# Shaping a minibinder against a bacterial acylphosphatase

The chosen site on this acylphosphatase from Gammaproteobacteria posed a mixed chemical problem. Aromatic rings and prolines lay beside positively charged side chains and loop backbone, so a binder had to cover greasy surface while compensating polar groups for the water it displaced. All structures and binding effects described here were computed, and none was measured.

Target sequence: MLGRVTGKVQGVWFRRFVAQGAISSGVTGYARNLPDGSVEVALMGAPEQVREVQQRVEQGPPNSRVDTVSWEVGEREEIFDGFQVL

Starting binder, 94 residues: SNELEKELKGLSKKEVKKIAEKTFDKMVESALKDVKKLLKEGEKLNENSFFNIMAMNLAGIDVDVFAKYGGLDMDEVFDKHWDIALAEFKKILQ

This is the structural model for those sequences.
Amino acid sequence: MLGRVTGKVQGVWFRRFVAQGAISSGVTGYARNLPDGSVEVALMGAPEQVREVQQRVEQGPPNSRVDTVSWEVGEREEIFDGFQVL
Amino acid sequence: SNELEKELKGLSKKEVKKIAEKTFDKMVESALKDVKKLLKEGEKLNENSFFNIMAMNLAGIDVDVFAKYGGLDMDEVFDKHWDIALAEFKKILQ
Repeated sequence: MLGRVTGKVQGVWFRRFVAQGAISSGVTGYARNLPDGSVEVALMGAPEQVREVQQRVEQGPPNSRVDTVSWEVGEREEIFDGFQVL
Repeated sequence: SNELEKELKGLSKKEVKKIAEKTFDKMVESALKDVKKLLKEGEKLNENSFFNIMAMNLAGIDVDVFAKYGGLDMDEVFDKHWDIALAEFKKILQ
């Protein structure tokens, strides 16, 4: 699952907030700051666990403001070792 | 806030960074106090619980002002203080 997150989502510990939830649920992937101020999120794991992390992404940490989140099913099976903050 | 912005305006980036680090040190102390209180109340805490406690303590910090006047990557500041705080949290649990 690949997501694009807009809002006040960089410099507010957003990527780490997502990473902690992902690691806790056994979800692998990454959260990456993009040059336009958005965050790209890749989630790999069991459907129920991915859904839990998606909800965490949509909530965001206290200092953030999540304006939009778009999700796309990833067609490539990338293998991630844990969850990376990029 | 306007009050923090007034304090930081005109300071060097090095001076702003020192203030940011002190502010985050105090936040870590507050989070660890919250941990000790919750443990005394019988709560079971783990690393994810502690992360959430830290995140709530961060909510009152105007990170945008520090980033602006200090030229700081506040995610890096958070991660540094997280590593320190997590080590202290683990000592409390043992």

In the starting model, target W13 was surrounded by F51, M54 and L58 from binder helix 3 and by F78 and W82 from helix 5. Binder D75 hydrogen-bonded to the backbone of the target loop at G11, V12 and W13, while binder D64, D75 and D79 formed salt bridges with target K8, R15 and R16, respectively. A script chose the mutations, and each round was compared with the working design, the best obtained up to that point.

## Round 1: A55->L and F78->L

With A55->L in helix 3 and F78->L in helix 5, predicted affinity rose. Binder A55 had reached only target P62, whereas leucine also lay against W13, F17 and P61. Binder L78 kept the old ring's contacts with target V12 and W13, added G11, and made a backbone hydrogen bond to W13, although binder D75 lost some of its hold on that loop.

Fuller hydrophobic packing was a plausible explanation, but the two mutations could not be credited separately. Both entered the working design.

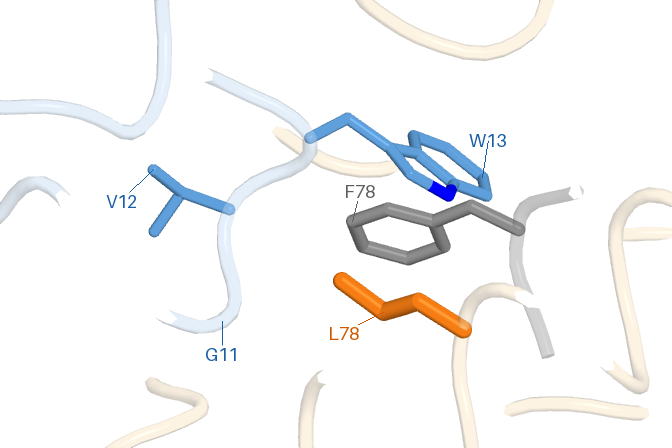
Binder F78->L beside target G11, V12 and W13, with the old side chain gray, the new one orange and target residues blue. Dashes in these pictures mark polar contacts in a single prediction; a bond that most other predictions lack is treated as absent in the text.

## Round 2: F51->W

Enlarging the helix 3 ring with F51->W made the design far less likely to bind, by the model. Phenylalanine had nestled against target W13, R16, F17 and Q20, but with tryptophan no reliable bound arrangement emerged. The larger indole may have been too bulky for that space, though there were no new contacts to inspect. F51 stayed.

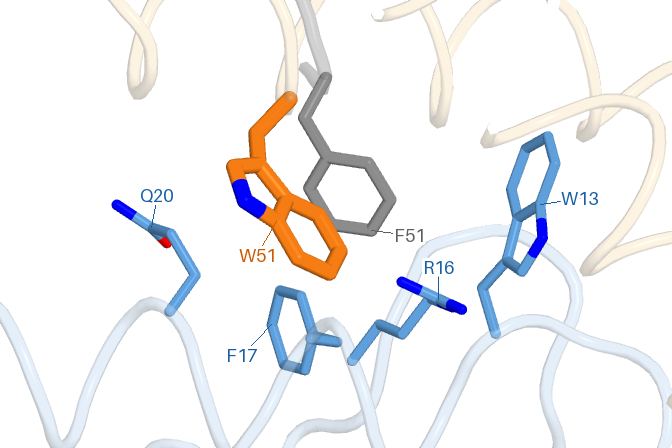
Binder F51->W with target W13, R16, F17 and Q20.

## Round 3: L58->T

Predicted binding was reduced by L58->T, also in helix 3. Leucine had touched target V12, W13 and N63. Threonine kept W13 and the backbone hydrogen bond to N63 but lost the other packing. Binder D75 regained its loop contacts as L78 gave some up.

A shorter, more polar side chain probably covered this patch less well, and its β-branching is also less suited to a helix. Leucine was retained.

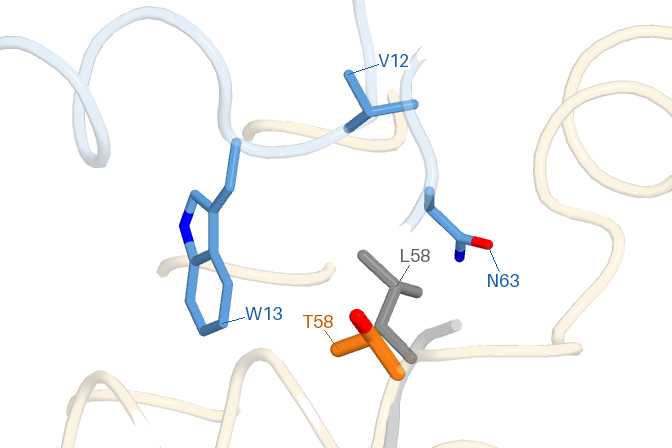
Binder L58->T with target V12, W13 and N63.

## Round 4: A59->G and D64->N

The variant carrying A59->G in helix 3 and D64->N in helix 4 was predicted to bind more weakly. Binder A59 had grazed target P62 and N63, and glycine grazed only N63. Binder D64 had rested against target K8, which asparagine scarcely reached.

Glycine tends to destabilize helices, and the amide removed a negative charge beside a lysine. Either could have contributed, and neither mutation was kept.

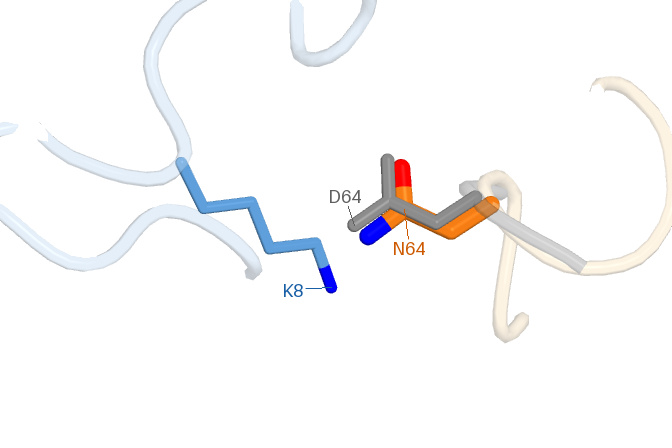
Binder D64->N beside target K8.

## Round 5: F51->L and L58->Q

Predicted affinity fell sharply when F51->L was combined with L58->Q. Binder L51 still met target R16 and Q20 but no longer reached the rings of W13 and F17. Binder Q58 preserved the contacts with target W13 and N63 while losing V12, and L78 lost its backbone hydrogen bond to W13.

Helix 3 had thus given up hydrophobic contact at both positions, which probably explained the drop without showing which mattered more. The pair was discarded.

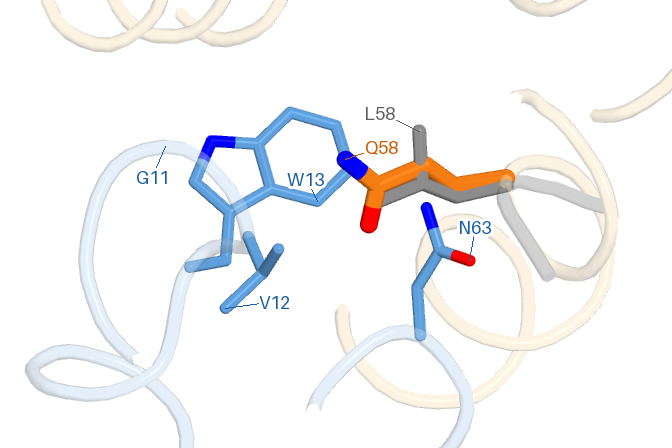
Binder L58->Q with target G11, V12, W13 and N63.

## Round 6: K6->V and N48->D

Together, K6->V in helix 1 and N48->D in helix 3 improved predicted binding. Position 6 had no persistent contact with the target as either residue. Binder D48 kept the backbone hydrogen bond that asparagine had made to target Q20, but lost the packing against it.

These contacts did not explain the gain. Both mutations made the binder more negative, which might suit a site bearing lysine and arginines. Both were carried forward.

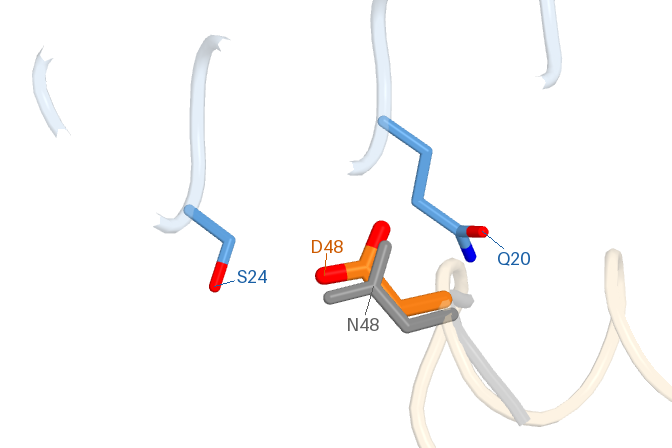
Binder N48->D near target Q20 and S24.

## Round 7: L55->V and D64->S

The combination of L55->V and D64->S gave a much lower predicted affinity. Leucine had spanned target W13, F17, P61 and P62, whereas valine reached only P62. Binder D64 had by now recovered its salt bridge to target K8, and serine made no lasting contact at all.

Hydrophobic packing and a charge pair disappeared together, so this round could not apportion the loss. The working design stood.

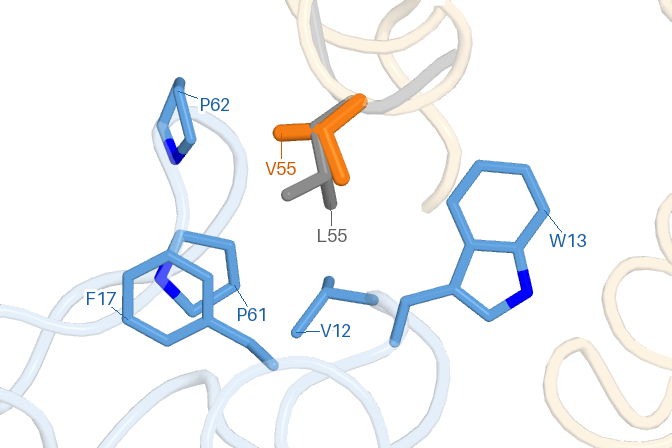
Binder L55->V with target V12, W13, F17, P61 and P62.

## Round 8: M54->F

After M54->F in helix 3, the binder was predicted to bind more tightly. Both side chains lay against target W13, but a rigid aromatic ring may have matched the indole better than flexible methionine did.

The surroundings shifted too. Binder D48 exchanged its backbone hydrogen bond to target Q20 for a hydrogen bond to S24, binder A59 and D75 settled against target P62 and G11, respectively, and binder L58 withdrew from V12 and W13. The gain belonged to this one mutation, though perhaps partly through those adjustments. F54 joined the working design.

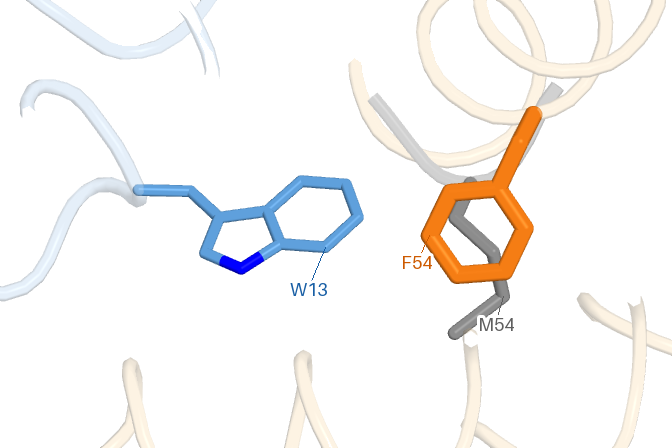
Binder M54->F against target W13.

## Round 9: L55->F

Placing a ring at the next position, L55->F, greatly reduced predicted binding. Leucine in the working design touched target W13, F17 and P62, and phenylalanine touched all of these plus P61.

The contacts alone therefore gave no reason for the loss. Possibly the ring crowded the space between the target's aromatics and prolines, since touching more residues need not mean fitting better. L55 remained.

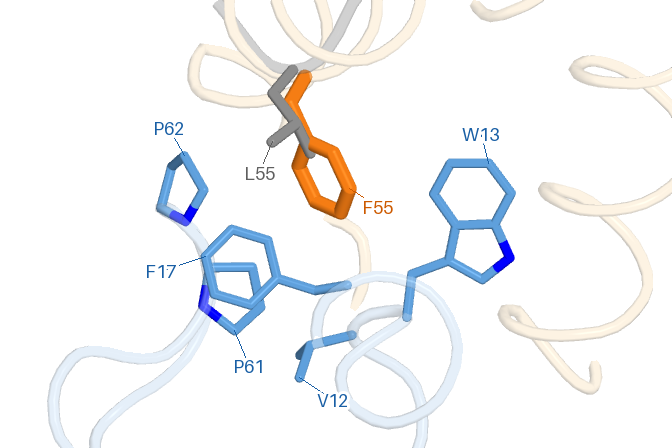
Binder L55->F with target V12, W13, F17, P61 and P62.

## Round 10: L55->V

On its own, L55->V left predicted binding essentially unchanged. Valine again kept target P62 and lost W13 and F17, so leucine's longer reach appeared dispensable here.

This cast suspicion on D64->S for the large drop in round 7. The inference was tentative, because the two mutations might have acted jointly and F54 had been added since. The working design kept leucine.

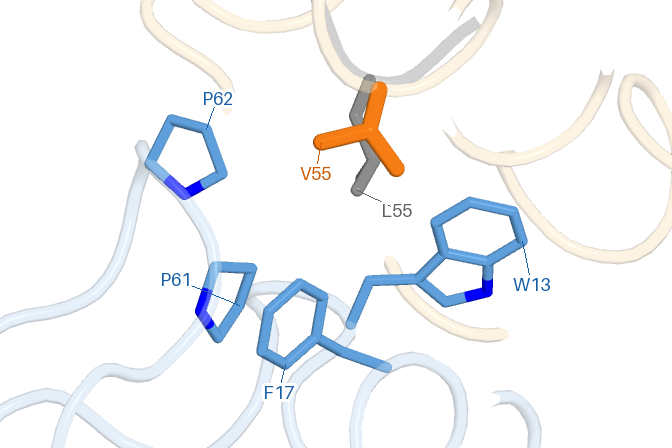
Binder L55->V with target W13, F17, P61 and P62.

## Round 11: M74->E and L78->S

With M74->E and L78->S in helix 5, the design was much less likely to bind, by the model. Binder M74 had brushed target G11 and binder L78 had leaned on W13, but the variant could not be placed on the target with confidence.

Serine would leave the indole less covered, and glutamate might put a poorly compensated charge beside the loop. Both ideas remained conjecture, and the mutations were dropped.

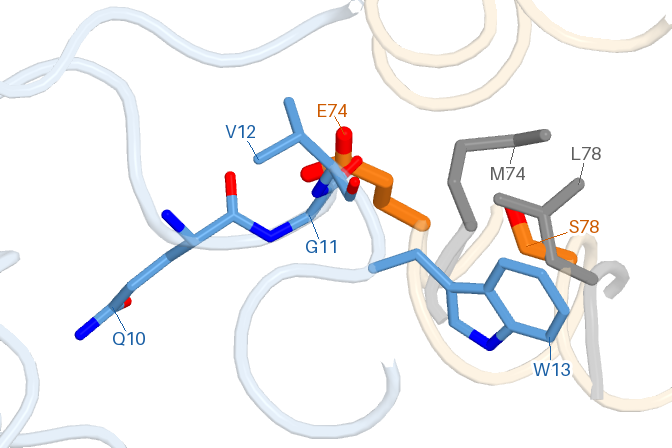
Binder M74->E and L78->S laid onto the earlier design's pose, with target Q10, G11, V12 and W13.

## Round 12: A31->V

Predicted affinity hardly moved with A31->V in helix 2. Neither alanine nor valine made sustained contact with the target, and the binder seemed to accommodate the extra bulk away from the interface. Alanine was left in place.

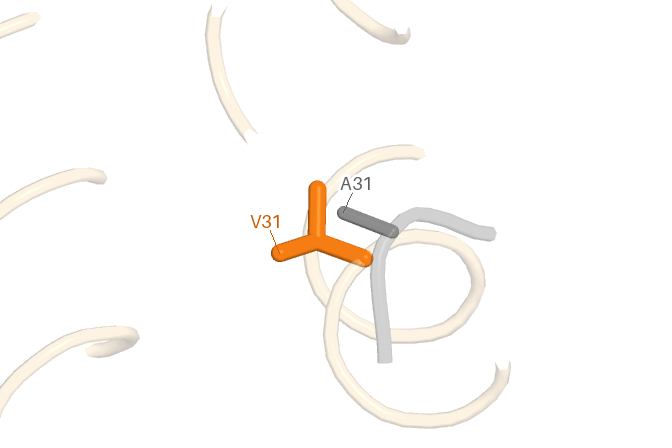
Binder A31->V, with no target residue near enough to be drawn.

## Round 13: D48->N and F54->M

Restoring two starting residues through D48->N and F54->M lowered predicted affinity. Binder D48 had been hydrogen-bonding to target Q20 and S24, whereas asparagine offered only a backbone hydrogen bond to Q20. Methionine still touched target W13. Binder L58 regained contacts with W13 and N63, while A59 left P62 and D75 loosened its grip on the loop.

The result agreed with round 8 in favoring phenylalanine, but did not establish a separate benefit from aspartate. D48 and F54 both stayed.

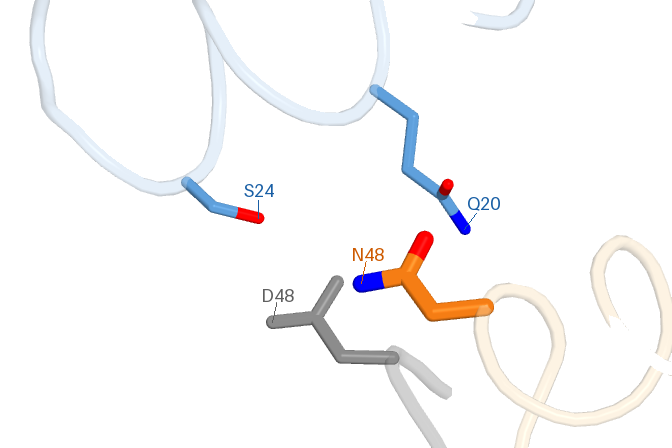
Binder D48->N near target Q20 and S24.

## Round 14: E47->H and I61->M

Pairing E47->H with the loop mutation I61->M made no appreciable difference to predicted binding. Binder E47 had only skimmed target R16 and Q20, and histidine lost even that. Binder M61 stayed close to target N63 without isoleucine's backbone hydrogen bond, while binder D75 gained a bond to the backbone of V12.

These peripheral contacts either mattered little or were offset. Neither mutation was adopted.

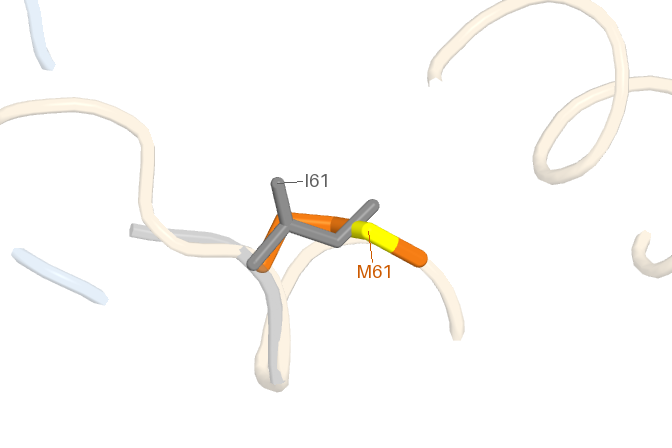
Binder I61->M, with no target residue within drawing range.

## Round 15: L78->I

Predicted affinity was higher with L78->I in helix 5. Both isomers packed against target W13, and no other contact changed, so the contact pattern did not account for the improvement. Moving the branch nearer the backbone may have given a closer fit to the indole at the same size and hydrophobicity. I78 was carried forward.

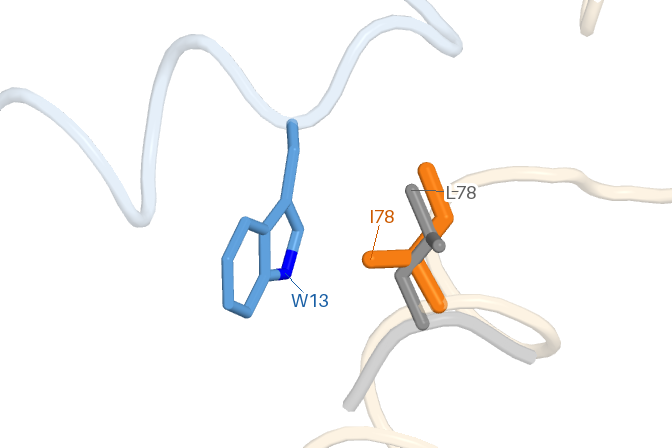
Binder L78->I against target W13.

## Round 16: F51->Y

Adding a hydroxyl through F51->Y weakened predicted binding. Tyrosine held on to target W13 and Q20 but lost phenylalanine's contacts with R16 and F17. The hydroxyl may have displaced the ring or been costly to bury. Along with the tryptophan result, this suggested a space with little room beyond a plain phenyl ring, and F51 was kept.

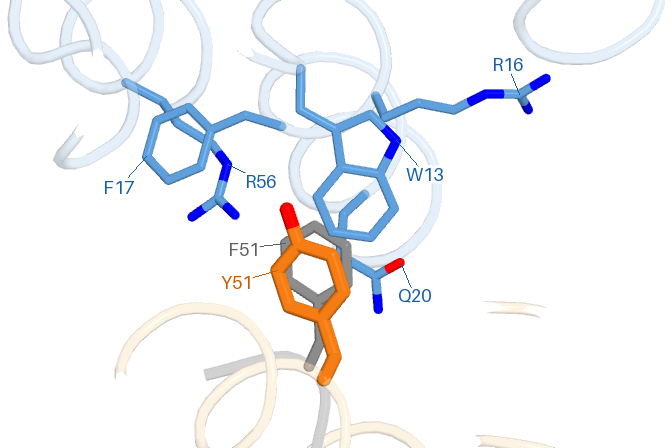
Binder F51->Y with target W13, R16, F17, Q20 and R56.

## The final design

The best design was the one from round 15, which differed from the start by K6->V, N48->D, M54->F, A55->L and F78->I. It was predicted to bind far more tightly than the starting binder, and its interface was modelled with confidence.

Final sequence: SNELEVELKGLSKKEVKKIAEKTFDKMVESALKDVKKLLKEGEKLNEDSFFNIFLMNLAGIDVDVFAKYGGLDMDEVIDKHWDIALAEFKKILQ

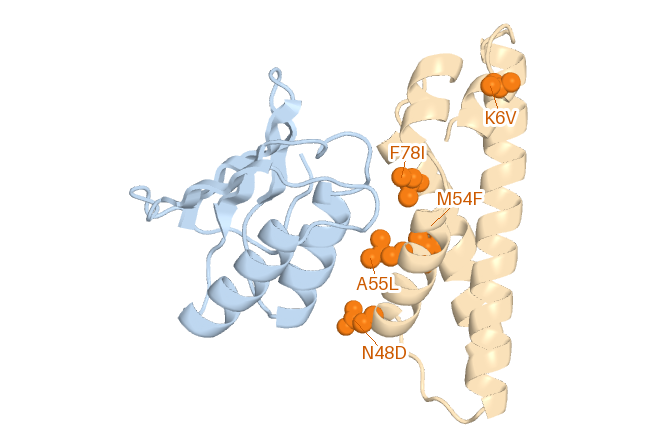
The final complex, with the target pale blue, the binder pale orange and the side chains that differ from the start as orange spheres.

## What this target wants from a binder

The predictions favored a close hydrophobic enclosure of target W13, built from binder F51, F54, L55, I78 and W82. Single mutations supported phenylalanine over tyrosine or tryptophan at 51, phenylalanine over methionine at 54, and isoleucine over leucine at 78. Position 55, facing target F17 and P62, suited an aliphatic side chain, with leucine and valine comparable. Leucine was preferred to threonine at 58, although it was no longer a main contact in the final model.

Around that core, the favored design placed acidic side chains against polar partners: binder D64 with target K8, D75 with R15 and the G11 to W13 backbone, D79 with W13, and D48 with Q20 and S24. Evidence for D48 and D64 came only from paired mutations, and D75, D79 and W82 were never varied.

The models argued against larger rings at 51 and phenylalanine at 55. Less directly, they also disfavored polar replacements in the hydrophobic cluster and removal of the charge facing target K8.